# Fitting a nanobody to a tetracyclin repressor-like C-terminal domain

The surface this nanobody covers is mostly helical, with aromatic and aliphatic side chains, several charged ones and a few loop residues. It belongs to a tetracyclin repressor-like C-terminal domain-containing protein from Pseudomonadota.

Target sequence: MGIDPLRGCPFQNLSQEMSGLDEDFQSYFATLFGRWRGAIAAALAKGQANGTVRKDIDPECVATLVVASHQGVVSMIKATQDKNVGHAAATAFFDYLESLRP

Starting nanobody: QVQLQESGGGLVQAGGSLRLSCAASGYLFFLYSMGWYRQAPGKEREFVAAIDLLDNTNYADSVKGRFTISRDNAKNTVYLQMNSLKPEDTAVYYCAAEFGFGSDFPYWGQGTQVTVSS

Structure prediction before any mutation:
């Protein structure tokens, strides 16, 4: 399980899951997600270099998970009127971010 | 969760300068876009300046050339250098944080009062 999570990154094919959209719409989403994912990956790699992010993660894979998870949390907060559901989702997301400490 | 604490506000004469600081206590501060907003009495909160996680900056037209936003990720702190202050800059200044490039749910500090006398 330790090494396999990097090989089995559940979000490495995120762009393929969106490929059923028309070409202009697909290009727009690919640009938005790629830009955000790239920035997060660069920031995580910087954190690994300066000792604020643990070195045993793949920044590209983790960035994909972070972007997808953040969008999911935002969607749940917007969609629900239940403060407890929104709070639980946000708490889980930030707990995951804390796990990235060295 | 990010917690934000502003400091550096106060009373200053027109033409003077102030530097506001916003200390963040959350982990992974460098993954947040940071911003400053202000609210004058009887007015709605308005955008002042922002810096994203790639250090790109954006400013309200009313402060361009006078205010500079910057960040120090090693200190988990964002700054607003305010020069050439005018009485119309008088407001409570709020630090804000948004994960990544933004969301509908920013985190806010408690605010710091800036008063510019003529």
């Amino acid at each position: 399980m330790g090494i396999d999570p990097l090989r089995g990154c559940p979000f490495q094919n995120l762009s393929q899951e969106m490929s059923g959209l028309d070409e202009d719409f697909q290009s727009y989403f690919a640009t938005l997600f790629g830009r955000w994912r790239g920035a997060i990956a660069a920031a995580l790699a910087k954190g690994q270099a300066n000792g604020t992010v643990r070195k045993d993660i793949d920044p590209e894979c983790v960035a994909t998970l972070v972007v997808a998870s953040h969008q999911g949390v935002v969607s749940m907060i917007k969609a629900t009127q239940d403060k407890n559901v929104g709070h639980a989702a946000a708490t889980a997301f930030f707990d995951y971010l804390e796990s990235l400490r060295p | 969760q990010v917690q934000l604490q502003e400091s550096g506000g106060g009373l200053v004469q027109a033409g003077g300068s102030l530097r506001l600081s916003c200390a963040a206590s959350g982990y992974l501060f460098f993954l947040y876009s940071m911003g400053w907003y202000r609210q004058a009495p009887g007015k709605e909160r308005e955008f002042v300046a922002a810096i994203d996680l790639l250090d790109n900056t954006n400013y309200a037209d009313s402060v361009k050339g006078r205010f500079t936003i910057s960040r120090d990720n090693a200190k988990n702190t964002v700054y607003l250098q305010m020069n050439s202050l005018k009485p119309e800059d008088t407001a409570v200044y709020y630090c804000a944080a948004e994960f990544g490039f933004g969301s509908d749910f920013p985190y806010w500090g408690q605010g710091t009062q800036v008063t510019v006398s003529s």

Every structure and every effect on binding described here comes from computation, not experiment. Numbering runs sequentially along each chain and follows no antibody scheme. Substitutions are always in the binder, and each candidate is built on the current lead, initially the starting nanobody, and compared with it.

## Candidate 1

F30I+L54I+Y107F changes one residue in each CDR. The starting nanobody cannot be placed reliably on the target, so the old residues have no assignable contacts. The result is expected to be a stronger binder and becomes the current lead. I54 lies against target R35 and W36, F107 meets target F94, and I30 grazes target A43. Burying these greasy side chains may help, though none can be credited alone.

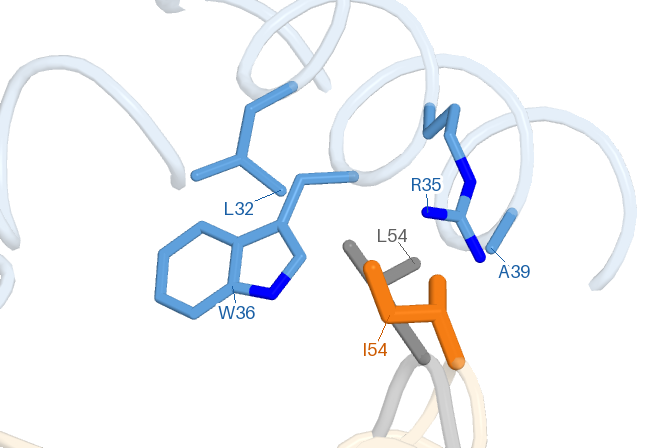
L54I near target R35 and W36, with the old binder overlaid on the new pose, the old side chain gray, the new orange and target residues blue. Dashes in these pictures mark polar contacts in a single prediction; the text follows the consensus of the predictions, so the two can differ.

## Candidate 2

Y32N+L53F+F107M replaces two rings resting on target F94, plus a CDR2 leucine against target A39 and I40. A much weaker binder is expected. No reliable pose remains to inspect, but taking both aromatic partners from F94 is a plausible cost.

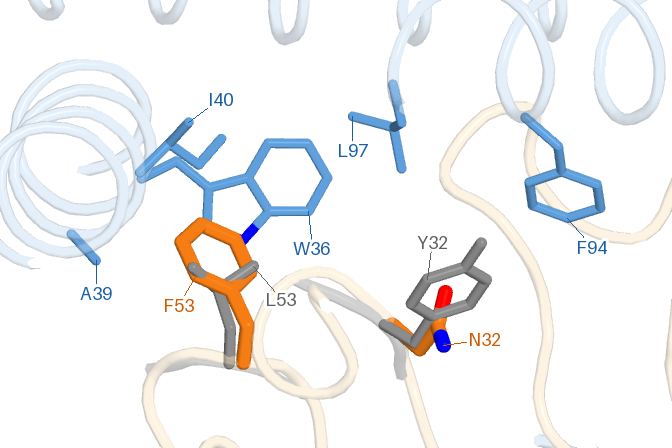
L53F and Y32N, overlaid on the earlier pose, near target A39, I40 and F94.

## Candidate 3

In Y32W+G100K+F105R, the old tyrosine touches target F94, the glycine's backbone hydrogen-bonds to target H70, and the phenylalanine brushes target M1. This is expected to be a weaker binder. K100 keeps the bond and reaches target W36, and R105 meets target H87. However, W32 finds no lasting partner and binder F101 leaves target A89, losses that may outweigh the gains.

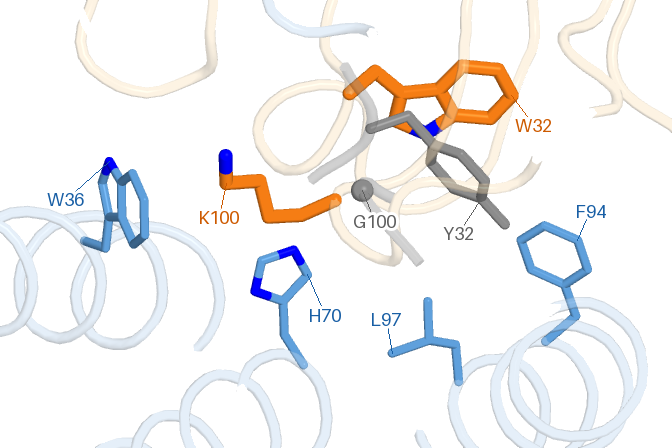
G100K and Y32W with target W36, H70 and F94.

## Candidate 4

Y27N+L28Y+E98M alters a CDR1 tyrosine that hydrogen-bonds to the backbone of target T52, L100 and R101 and also lies against target L97 and E98. Binder L28 touches target L44, while binder E98 skims target M1. The prediction is a much weaker binder, without a dependable pose. Asparagine is probably too short to replace the tyrosine's network, although the other substitutions may contribute.

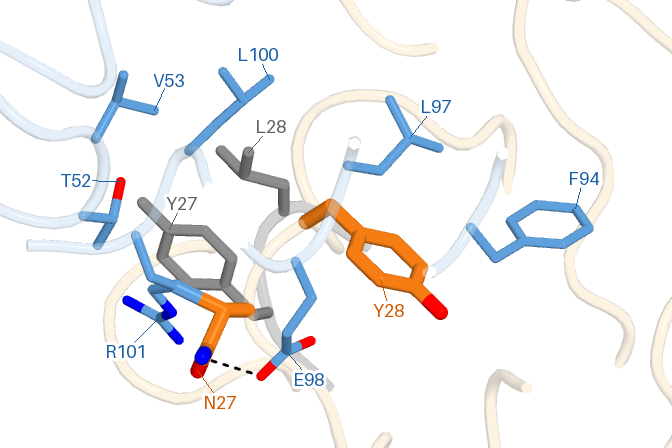
Y27N and L28Y beside target T52, L97, L100 and R101.

## Candidate 5

I30F+L31F enlarges adjacent CDR1 residues, one grazing target A43 and the other resting on target I40. The pair is expected to make a much weaker binder. The nanobody has no trustworthy placement, so contacts offer no explanation; two new rings may be hard to accommodate with the other loops as they stand.

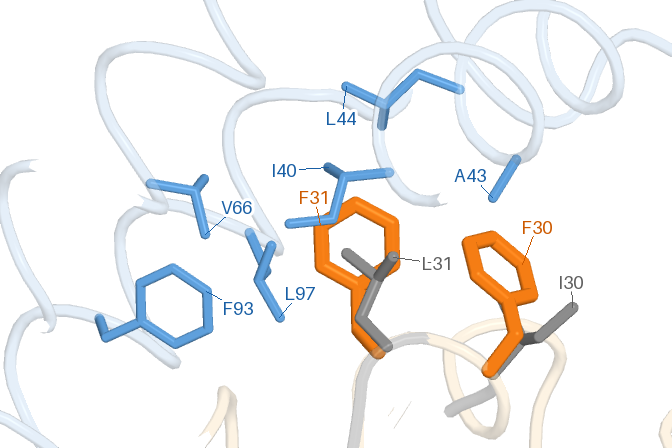
L31F and I30F, overlaid on the earlier pose, near target I40, A43 and L44.

## Candidate 6

L31F+F99I+G100L changes the leucine on target I40, a CDR3 phenylalanine on target V66 and F93, and the glycine bonded to target H70. A stronger binder is expected, and all three carry forward.

The pose shifts. F31 spans target I40, L44, F93 and L97; I99 meets target A90, F93, F94 and L97; and binder L100 covers target W36, H70 and F93. Binder F101 gains target S69, while binder L28 leaves target L44 and binder Y32 and F107 leave target F94. The smaller residue at 99 may make room for F31, which would account for the contrast with candidate 5.

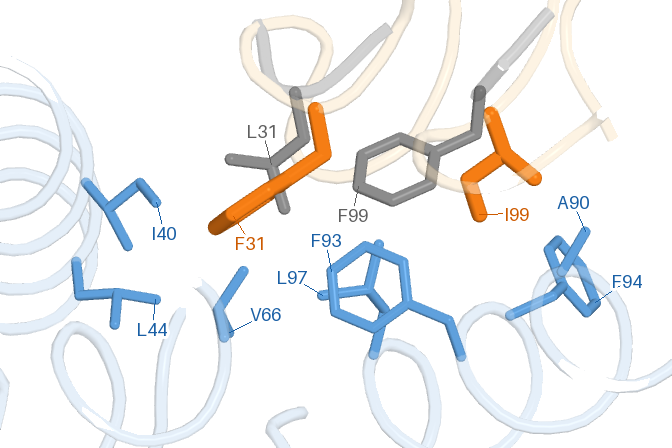
F99I and L31F near target I40, F93 and L97, with the old binder overlaid on the new pose.

## Candidate 7

I30F+L53V acts on an isoleucine now seated on target A43 and a leucine against target W36 and I40. Expected to be a stronger binder, it becomes the current lead. F30 spreads across target A39, I40 and A43, V53 keeps only W36, and binder I54 loses its packing against target R35. Both rings from candidate 5 are now present, so their value seems to depend on their surroundings.

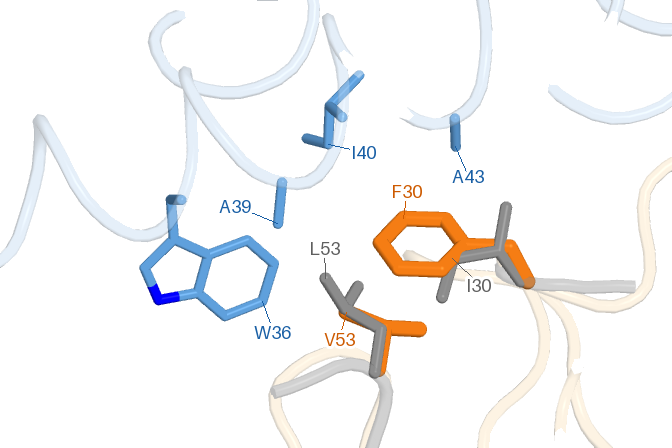
I30F and L53V with target W36, A39, I40 and A43.

## Candidate 8

Y27F+Y59L+L100I removes the hydroxyl from the tyrosine bonded to the target's backbone, replaces a CDR2 tyrosine with no regular contact, and reshapes the leucine on target W36, H70 and F93. This should be a much weaker binder, by prediction. F27 touches target T52, V53 and R101 without hydrogen bonds, and I100 retains only F93. Either loss could matter.

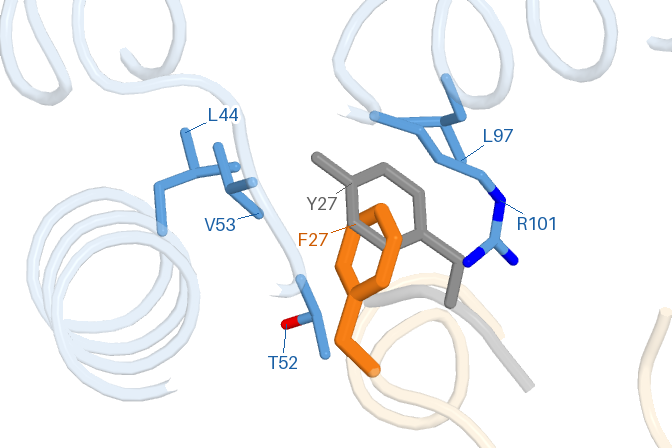
Y27F near target T52, V53 and R101, with the old binder overlaid on the new pose.

## Candidate 9

Y27G+N58L+F101W replaces that same tyrosine at 27, an asparagine bonded to the backbone of target M1, and a ring among target S69, H70, A89, A90 and F93. The expected result is a much weaker binder. In a shifted pose, G27 hardly reaches the target, L58 loses the bond, and W101 holds only H70, adding a backbone hydrogen bond. Glycine cannot supply a ring's packing, and tryptophan may be too bulky for its site.

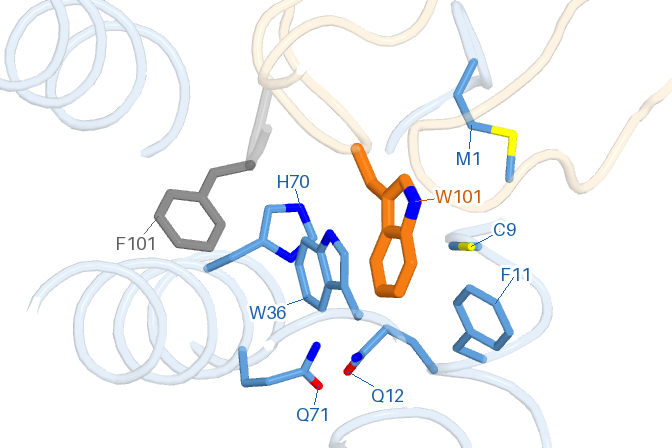
F101W near target W36, H70 and Q71, with the old binder overlaid on the new pose.

## Candidate 10

F31L+L100I changes the ring on target I40, L44, F93 and L97 and the leucine on target W36, H70 and F93. It is expected to be a weaker binder. L31 misses L44 and F93, while I100 loses W36 but gains a backbone bond to H70. Binder F30 also trades target A39 and I40 for L44. Thinner coverage of the hydrophobic helices is the likely cost.

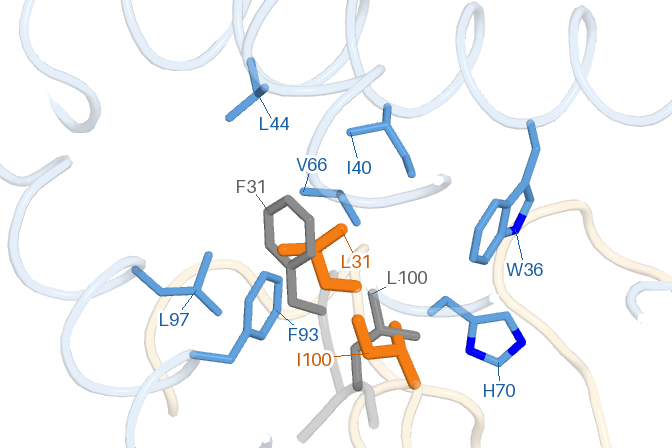
L100I and F31L with target W36, L44, H70 and F93.

## Candidate 11

V53L+S103P alters the valine on target W36 and a CDR3 serine touching target P5 and K83. The current lead passes to this candidate, which is expected to be a stronger binder. L53 still touches only W36, P103 lies along target K83, G86 and H87, and binder F101 adds target V73. Proline restricts the backbone and may hold CDR3 in a useful shape, though its effect is not isolated.

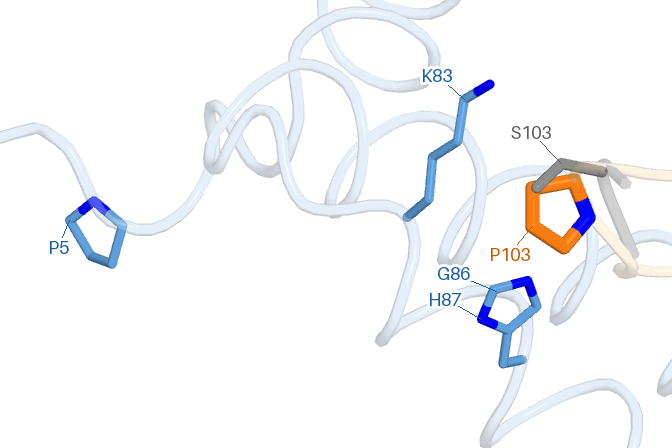
S103P with target P5, K83, G86 and H87.

## Candidate 12

E98G+G102D replaces a CDR3 glutamate with no persistent contact and a glycine that skims target G86 and A90. Together they are expected to give a stronger binder, and both are kept. G98 remains out of contact and D102 settles against A90. So small a change in contacts does not really explain the gain.

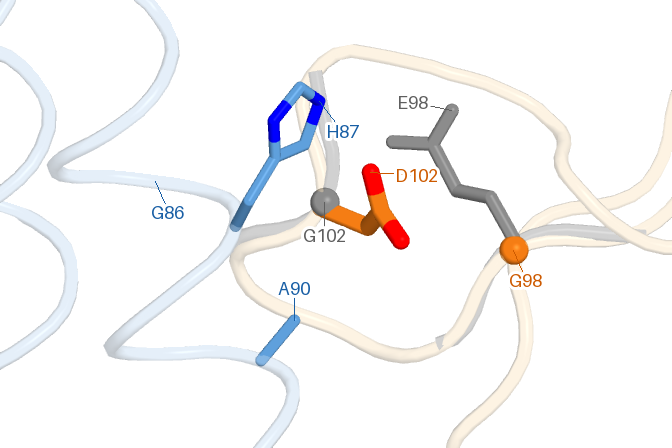
G102D and E98G with target G86, H87 and A90.

## Candidate 13

L100T+D102N changes the leucine now on target H70 and F93 and the aspartate on target A90. Here a much weaker binder is predicted. The pose moves and T100 has no stable partner, while N102 keeps A90. A short, polar threonine probably suits those rings poorly, although the lost charge could also count.

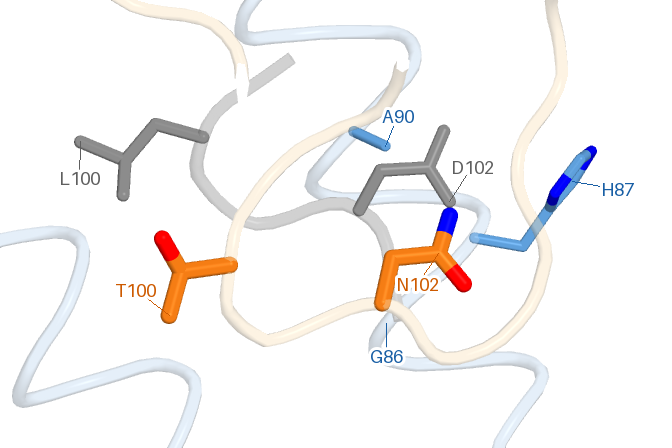
L100T and D102N with target G86, H87 and A90, the old binder overlaid on the new pose.

## Candidate 14

Y27N+L53W shortens the tyrosine bonded to target T52, L100 and R101 and enlarges the leucine on target W36. This candidate is expected to be a much weaker binder. N27 keeps just the T52 bond and packing against R101. W53 adds target I40, and binder D102 and D104 gain contacts with target H87, apparently too little to compensate.

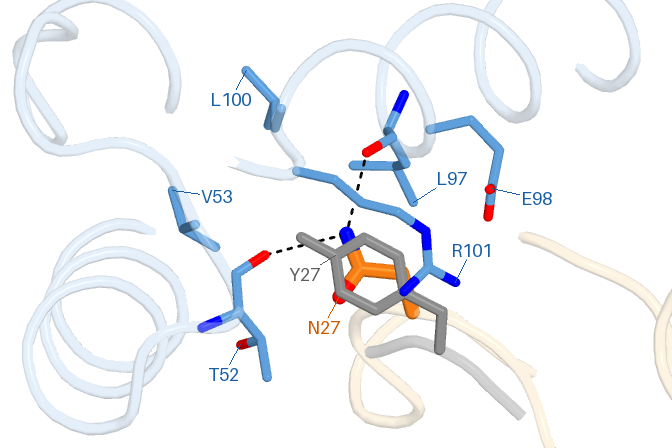
Y27N beside target T52, L100 and R101.

## Candidate 15

G98S+I99T+F105L changes two CDR3 residues without regular contacts and the isoleucine on target A90, F93, F94 and L97. The expectation is a much weaker binder. T99 keeps only F94, S98 stays clear and L105 reaches target H87; binder L100 also loses target F93. Putting a hydroxyl into a hydrophobic cluster is a likely penalty.

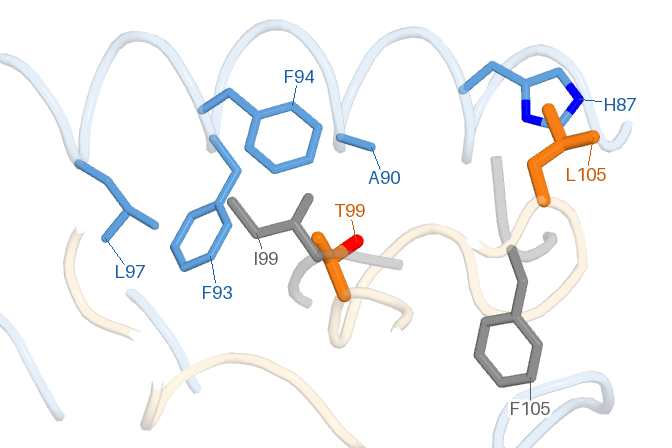
I99T and F105L with target H87, F93, F94 and L97.

## Candidate 16

Y27R+L100M replaces the tyrosine held against target T52 and R101 and the leucine on target H70 and F93. A weaker binder is expected. M100 extends to target W36, I40 and V66, but R27 loses the hydrogen bonds and brings its positive charge close to target R101, probably outweighing the extra packing.

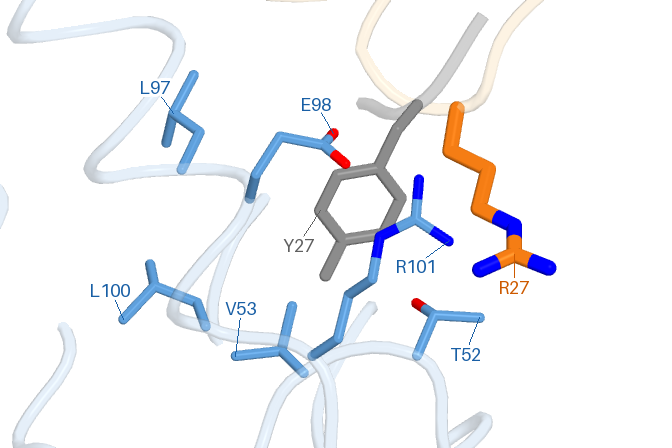
Y27R beside target T52, E98 and R101.

## What the target favors

Candidate 12 is the best overall and is expected to be a much stronger binder than the start, with a confidently modelled interface. It carries L31F+L54I+E98G+F99I+G100L+G102D+S103P+Y107F, positions 30 and 53 having returned to their original residues.

Final nanobody: QVQLQESGGGLVQAGGSLRLSCAASGYLFFFYSMGWYRQAPGKEREFVAAIDLIDNTNYADSVKGRFTISRDNAKNTVYLQMNSLKPEDTAVYYCAAGILFDPDFPFWGQGTQVTVSS

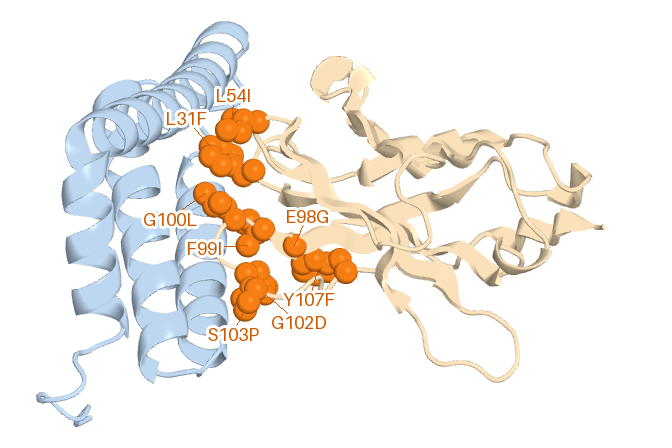
The final complex, with the target pale blue, the binder pale orange and side chains that differ from the start as orange spheres.

The predictions favor a hydrophobic center with polar contacts around it, though no substitution is tested alone. In CDR1 they favor tyrosine at 27, offering both a ring and hydrogen bonds to the target's backbone, with leucine at 28 and phenylalanines at 30 and 31 over target I40 and its neighbors. Those two rings appear to need compatible surrounding loops. In CDR2, aliphatic residues at 53 and 54 cover target W36.

In CDR3, the preferred I99, L100 and F101 surround target F93. Binder P103 lies against target K83 and H87, and binder D104 makes a salt bridge with the former and a hydrogen bond with the latter. The predictions argue against replacing the tyrosine at 27, putting threonine at 99 or 100, using isoleucine at 100, or enlarging 101 to tryptophan.